Designing a minibinder against a Campylobacter metallophosphoesterase

The target was a metallophosphoesterase family protein from an uncultured Campylobacter species, possibly a single domain of it: MKILHASDLHFDKAKFDQIWGLEFDVCCISGDLIDASQKGVSEQKAWVGRWLENFKGKIFVCSGNHDVDGSGDAAWMKMPNVYADGDIKAIEEIKFGCVPYMCTDILDFAECDVLLAHVPPAHTQTAVECGRDFGDKELYRALKHGLLKAKIILCGHVHDPLSRVDKIGNCKIYNSSLELNILEI

The starting design was a 66-residue minibinder: VRFSDFLRRSQRIIERLRAAIRAAGGDRKKRAKLERRLSLRIRLALAQVADGDSDDDVNPRARLRR

Modelled complex:
Amino acid sequence: MKILHASDLHFDKAKFDQIWGLEFDVCCISGDLIDASQKGVSEQKAWVGRWLENFKGKIFVCSGNHDVDGSGDAAWMKMPNVYADGDIKAIEEIKFGCVPYMCTDILDFAECDVLLAHVPPAHTQTAVECGRDFGDKELYRALKHGLLKAKIILCGHVHDPLSRVDKIGNCKIYNSSLELNILEI
Amino acid sequence: VRFSDFLRRSQRIIERLRAAIRAAGGDRKKRAKLERRLSLRIRLALAQVADGDSDDDVNPRARLRR
Repeated sequence: MKILHASDLHFDKAKFDQIWGLEFDVCCISGDLIDASQKGVSEQKAWVGRWLENFKGKIFVCSGNHDVDGSGDAAWMKMPNVYADGDIKAIEEIKFGCVPYMCTDILDFAECDVLLAHVPPAHTQTAVECGRDFGDKELYRALKHGLLKAKIILCGHVHDPLSRVDKIGNCKIYNSSLELNILEI
Repeated sequence: VRFSDFLRRSQRIIERLRAAIRAAGGDRKKRAKLERRLSLRIRLALAQVADGDSDDDVNPRARLRR
């Protein structure tokens, strides 16, 4: 199975357009589809929403910190053809889970094989930038102690990580912030 | 976020799971699923207590900056 992994698109229309030129079975976007630090958040959501509505194929998204409102909600990403925050779906017997940026309980996703989670697990090179760890400690602990069955974490958030790939036990961690990557699983 | 905040979060989740288990009544499949979730949350909370020194923020999803 070929996964297109993207993250931190930050309303870069050219990157959204480039996705259509790539060959893959499933598209996974690990958050920050818009850029809340710029003007026109409503217009950005409208444009990205139309892009998502017109997507032909299998697509999973999770919210990042730019995609949520003040209450942590990213409902604007939810639509009939898109698996989004909180959704769990199997494709070819591989169970995907979309972890919300404001996840209340990561253990809701304990049975998933692949997780989209905007923030990388702590204590991985995928979470470290300029000597600082920006990772999720609870996600790390859940993985470290074998409480999640996931074999793959698809993340972003950290734009210039020490490494874009790391692992916790048998779980591989991929950070594709600002990139479009094809992963064979 | 301090160690006490970790405990409060886990305690709230545990209470919500216990309430959901009670509300499931005779639905055996739903109750078994929720009981497994409760067991996992307790194991995670014990792992957090054993770590002891990492009571700094389990909210790495800082809304700002990135």

The site combined acidic D105, D108 and E138, basic K137 and R141, and hydrophobic L107, A142 and L147. Two binder helices met this surface, and a long tail continued past Y101 and V119. Residues numbered above 100 belong to the target, and lower ones to the binder unless stated otherwise. All structures and binding effects were computed, and none was measured. Each candidate was built from, and compared with, the best design so far, called the parent.

The first candidate changed D to P at position 57 and L to Q at position 64, both in the tail. D57 had no stable contact, and L64 grazed target N65. Computed binding was essentially unaltered, so the parent stayed. Q64 settled against target N65 and Y101, and P57 brushed K137, to no evident benefit.

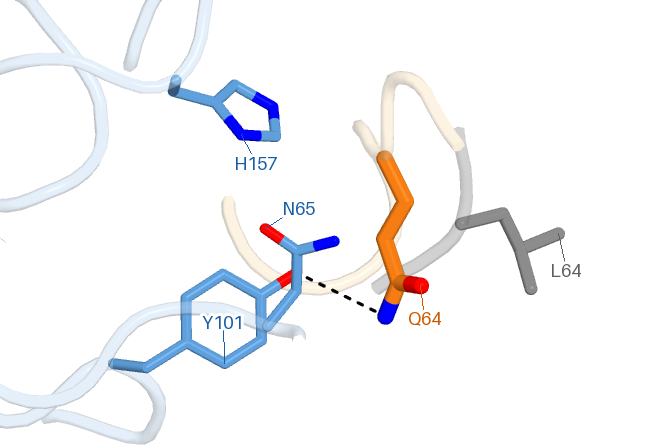
L to Q at position 64 near target N65, Y101 and H157, with the old binder laid onto the new pose; close-ups show old side chains gray, new ones orange and target residues blue. Dashes in these pictures mark polar contacts in a single prediction; the text counts only contacts that most of the models share.

The next changed R to V at position 37 and V to I at position 58. R37, on the second helix, formed salt bridges with D105 and D108 and hydrogen-bonded to the L107 backbone, while V58 grazed E138. In silico, affinity fell sharply, and the candidate was dropped. No reliable binding pose emerged. Valine lacks arginine's reach and charge, a plausible cause, although the two mutations were not separated.

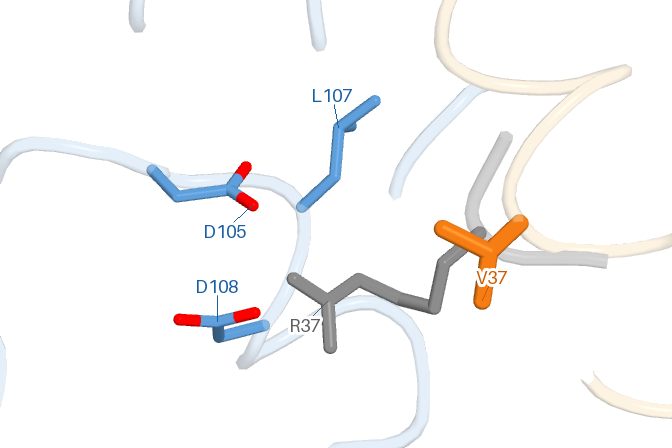
R to V at position 37, with target D105, L107 and D108.

On the same helix, R to Q at position 43 was paired with Q to M at position 48. R43 had rested against L147, and Q48 against R141. The mutant looked like an improvement in the prediction and became the parent. Q43 still met L147, while M48 spread across K137, E138 and R141. Charged side chains have nonpolar stems, which flexible methionine may have covered well, but either mutation could have supplied the gain.

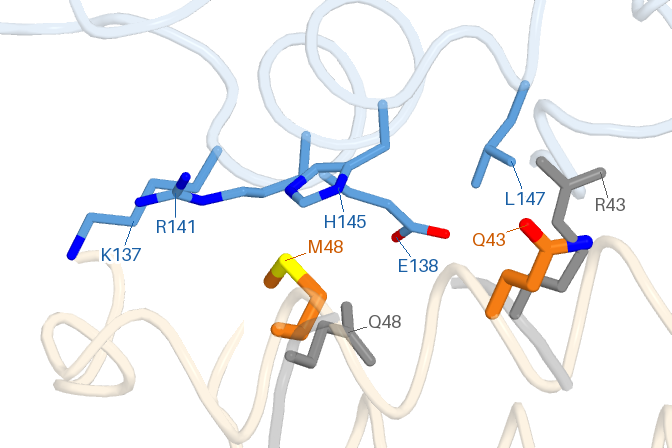
Q to M at position 48 and R to Q at position 43, with target K137, E138, R141, H145 and L147.

Then came F to M at position 6 and D to E at position 55. F6, on the first helix, lay against E138, and D55 skimmed K137. The calculation gave weaker binding, and the parent stood. M6 only brushed R141, E55 found no lasting partner, and M48 lost E138. The aromatic ring may have supported the packing around that glutamate.

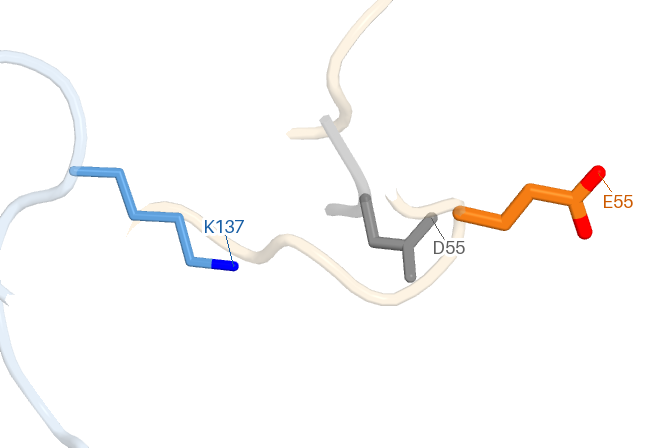
D to E at position 55, with target K137.

Another candidate combined R to V at position 37, R to H at position 65 and R to K at position 66. R37 bridged D105 and D108, R65 had no regular partner, and R66 touched target H10 and H159. Predicted affinity dropped steeply, and the mutations were discarded. Again there was no trustworthy pose. V37 was common to both such cases, which pointed to the missing arginine.

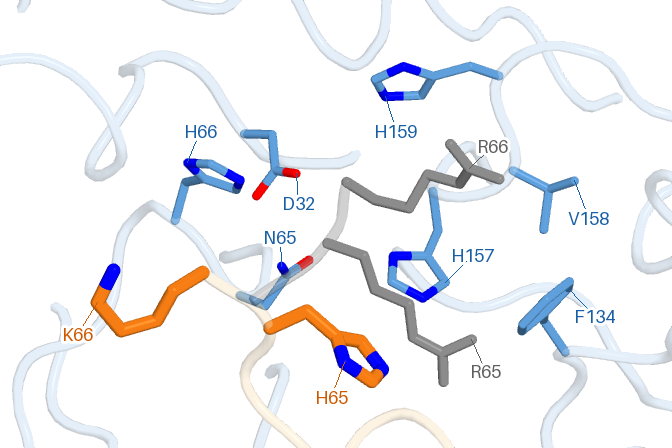
R to K at position 66 and R to H at position 65, laid onto the parent's pose, near target N65, H66, H157 and H159.

F to L at position 6, D to E at position 57 and R to K at position 66 followed. F6 contacted E138, D57 grazed K137, and R66 met target H10 and H159. As modelled, this was a step backward and was set aside. E57 gained a salt bridge to K137, but the pose shifted, K66 made only glancing contacts, and L6 and M48 both missed E138. Losing the ring may again have mattered.

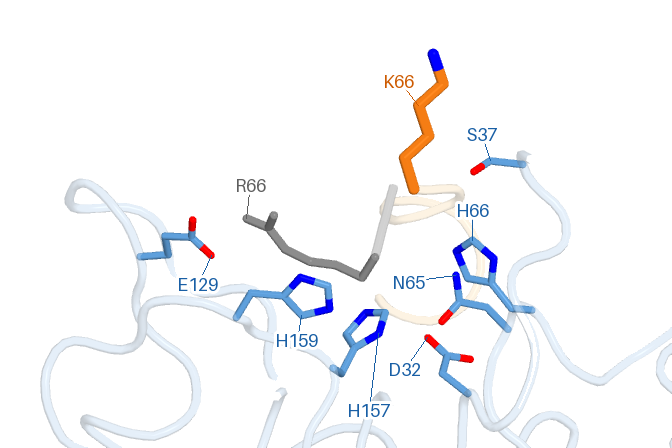
R to K at position 66, near target N65, H66, E129, H157 and H159.

The next pair was R to H at position 2, which had no persistent contact, and F to Y at position 6, beside E138. Binding was computed to be about the same, leaving the parent in place. H2 remained free. Y6 preserved the ring's contact and hydrogen-bonded to E138, while R9 lost its salt bridge there, so one polar interaction may simply have replaced another.

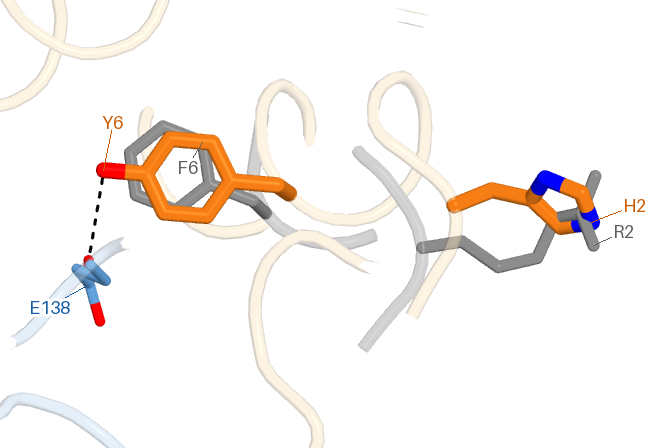
F to Y at position 6 and R to H at position 2, with target E138.

R to K at position 37 came with D to N at position 55. R37 spanned D105, L107 and D108, while D55 skimmed K137. In silico, the pair lowered affinity and was not kept. K37 hardly reached D108, and N55 had no stable contact. Positive charge alone seemed insufficient: arginine's broad guanidinium group can engage several acceptors more readily than lysine's shorter-reaching amine.

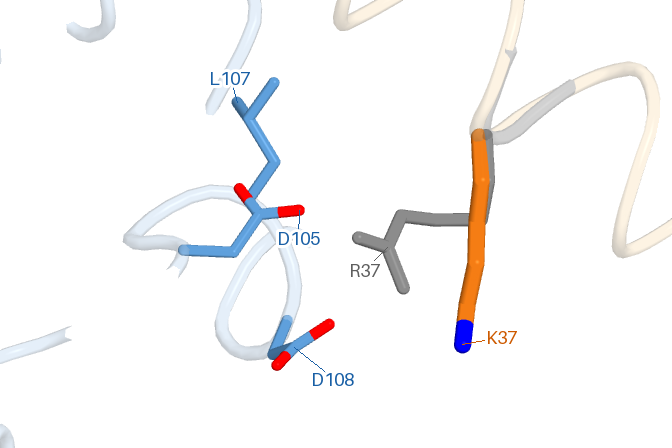
R to K at position 37, with target D105, L107 and D108.

A further candidate changed L to F at position 44, M to R at position 48 and D to N at position 55. L44 nestled among L107, E138, R141, A142 and L147, M48 covered K137, E138 and R141, and D55 grazed K137. Honestly, the prediction looked like a wash, and the parent remained. F44 added I106, whereas R48 put positive charge near R141, and R41 lost its bridge to E138. Gains and losses may have cancelled. N55 again lacked a partner, and its tolerance here cast further suspicion on K37.

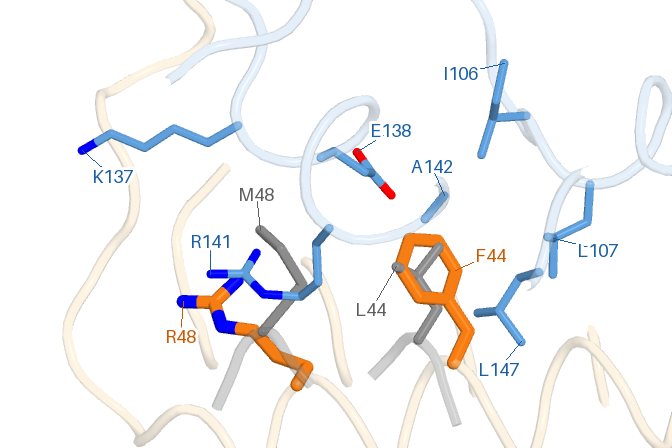
L to F at position 44 and M to R at position 48, with target I106, L107, K137, E138, R141, A142 and L147.

Next were A to V at position 45, D to E at position 51 and N to G at position 59. Only D51 had a steady contact, a salt bridge with R141. Computed binding was tighter, making this the new parent. E51 kept the bridge, V45 stayed off the target, and G59 brushed D136 and K137. R37 regained a hydrogen bond to the L107 backbone, and V58 now bonded backbone to backbone with K137 and E138. Glycine's flexibility may have let the tail settle, but no mutation was isolated.

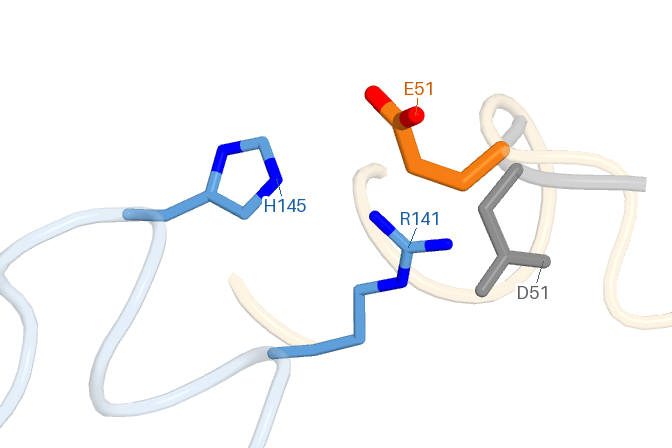
D to E at position 51, with target R141 and H145.

R to L at position 9, R to K at position 41 and V to T at position 58 came together. R9 bound the T104 backbone and E138, R41 bridged D105 and E138, and V58 held K137 and E138. Affinity was predicted to fall, so the parent stayed. L9 and T58 had no lasting contacts, and K41 kept D105 and L107 but not E138. Removing both salt bridges to that glutamate was a likely cost.

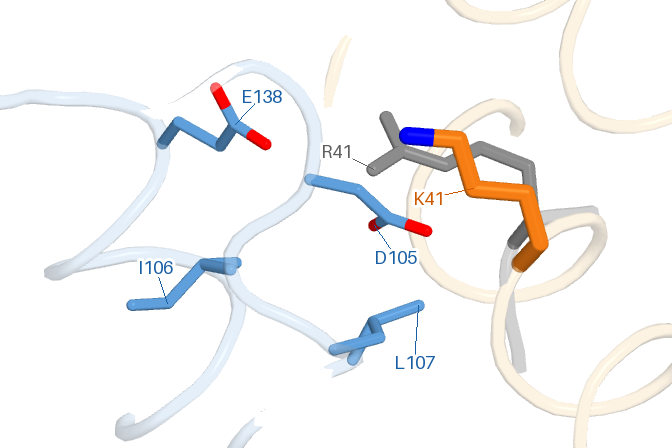
R to K at position 41, with target D105, I106, L107 and E138.

The following candidate carried F to M at position 6, E to A at position 51 and R to Y at position 61. These residues had contacted E138, R141 and M102, respectively. In the model it looked like a large step backward, and it was rejected. The pose moved, and M6, A51 and Y61 merely grazed E138, R141 and D133. Losing the ring and the salt bridge together probably contributed.

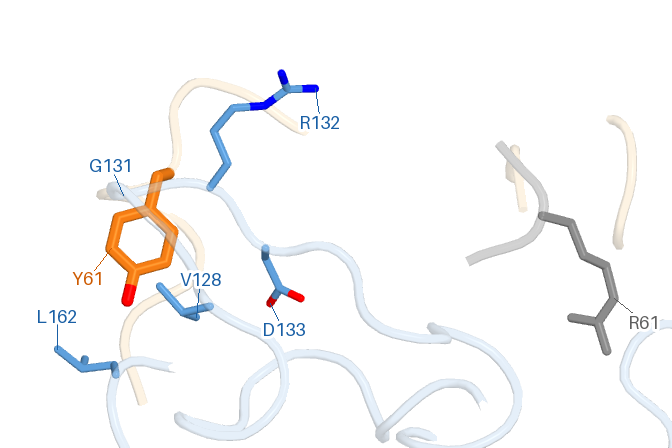
R to Y at position 61, with the old binder laid onto the new pose, near target V128, G131, R132, D133 and L162.

Another combined E to D at position 51, V to D at position 58 and L to A at position 64. E51 paired with R141, V58 held K137 and E138, and L64 skimmed target N65. Computed binding hardly changed, and the parent was retained. D51 kept the bridge, suggesting that either acid could serve. D58 let go, but the backbone of A64 bonded to target N65 and R61 engaged Y101 and D136, perhaps compensating.

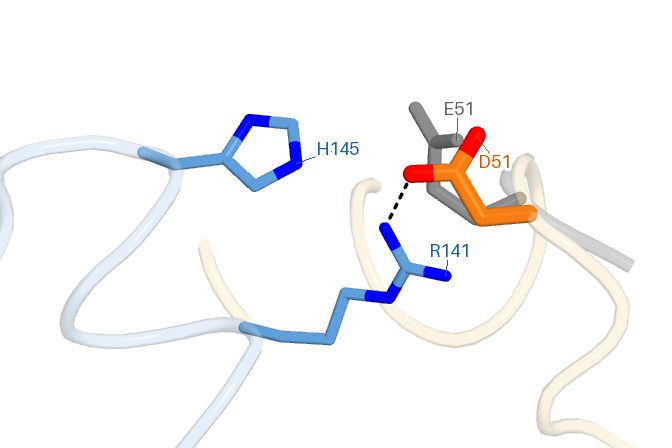
E to D at position 51, with target R141 and H145.

M to Q at position 48 was then joined with V to L at position 58. M48 lay across K137, E138 and R141, and V58 adjoined K137 and E138. In silico, affinity decreased, and neither was adopted. The pose shifted, L58 disengaged, and Q48 touched only R141, albeit with a hydrogen bond. This fitted a benefit from methionine's wider coverage without proving it.

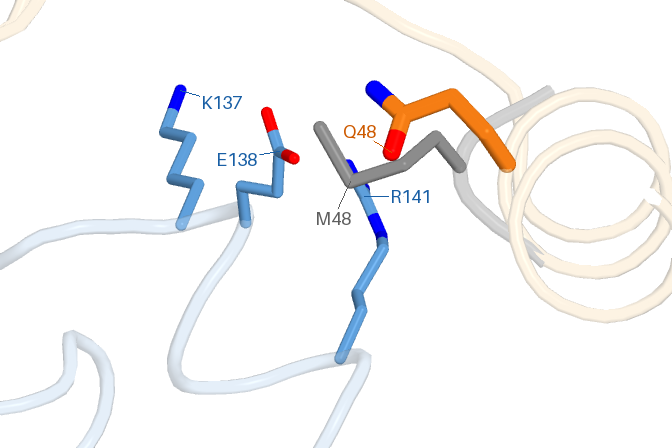
M to Q at position 48, with target K137, E138 and R141.

D to E at position 53 accompanied P to K at position 60. D53 formed a salt bridge with R141, and P60 leaned on V119 and D136. The modelled result looked like a draw, so the parent stood. E53 lost the bridge, while K60 kept V119 and hydrogen-bonded to the Y101 backbone. The tail again seemed able to trade contacts.

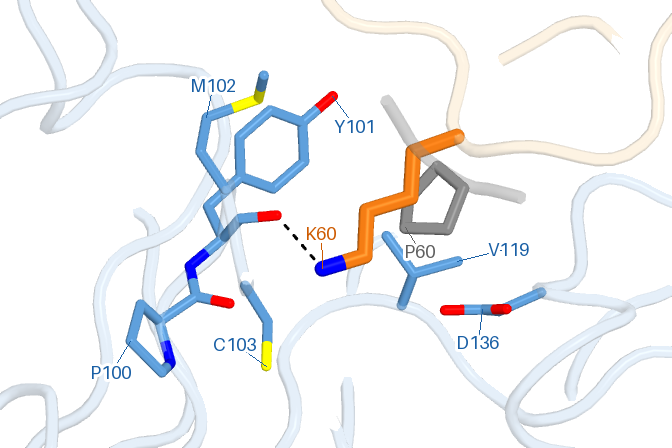
P to K at position 60, near target Y101, V119 and D136.

R to K at position 37 was also combined with V to D at position 58 and G to D at position 59. R37 engaged D105, L107 and D108, V58 held K137 and E138, and G59 brushed D136 and K137. The calculation gave weaker binding, and the parent was kept. The pose shifted, K37 scarcely touched D108, and neither aspartate found a steady partner. D58 had been tolerated earlier, making K37 or D59 the likelier cause.

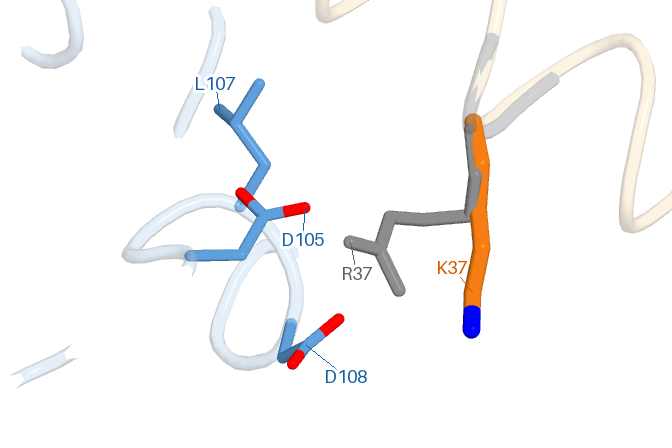
R to K at position 37, with target D105, L107 and D108.

The best design therefore carried Q43, V45, M48, E51 and G59. It had a confidently modelled interface and was predicted to bind far better than the start: VRFSDFLRRSQRIIERLRAAIRAAGGDRKKRAKLERRLSLRIQLVLAMVAEGDSDDDVGPRARLRR

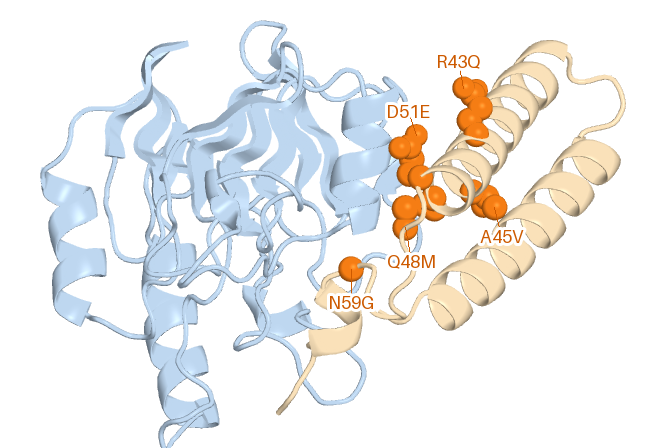
The final complex, with the target pale blue, the binder pale orange and side chains that differ from the start as orange spheres.

For this target, the predictions favored arginines facing the acidic patch: most clearly R37 against D105 and D108, and more tentatively R9 and R41 against E138. They favored an aromatic ring at position 6, methionine at 48 across the stems of K137, E138 and R141, and an acid at 51 opposite R141. Hydrophobic L40 and L44 covered L107 and L147, with apparent room for phenylalanine at 44. The tail was more forgiving, although V58 and G59 accompanied its close fit at K137. Since mutations always came in groups, these preferences remain inferences. The changes to avoid, on the predictions, were valine or lysine at 37, loss of the ring at 6, and removal of the salt bridges to E138 or R141 with nothing in their place.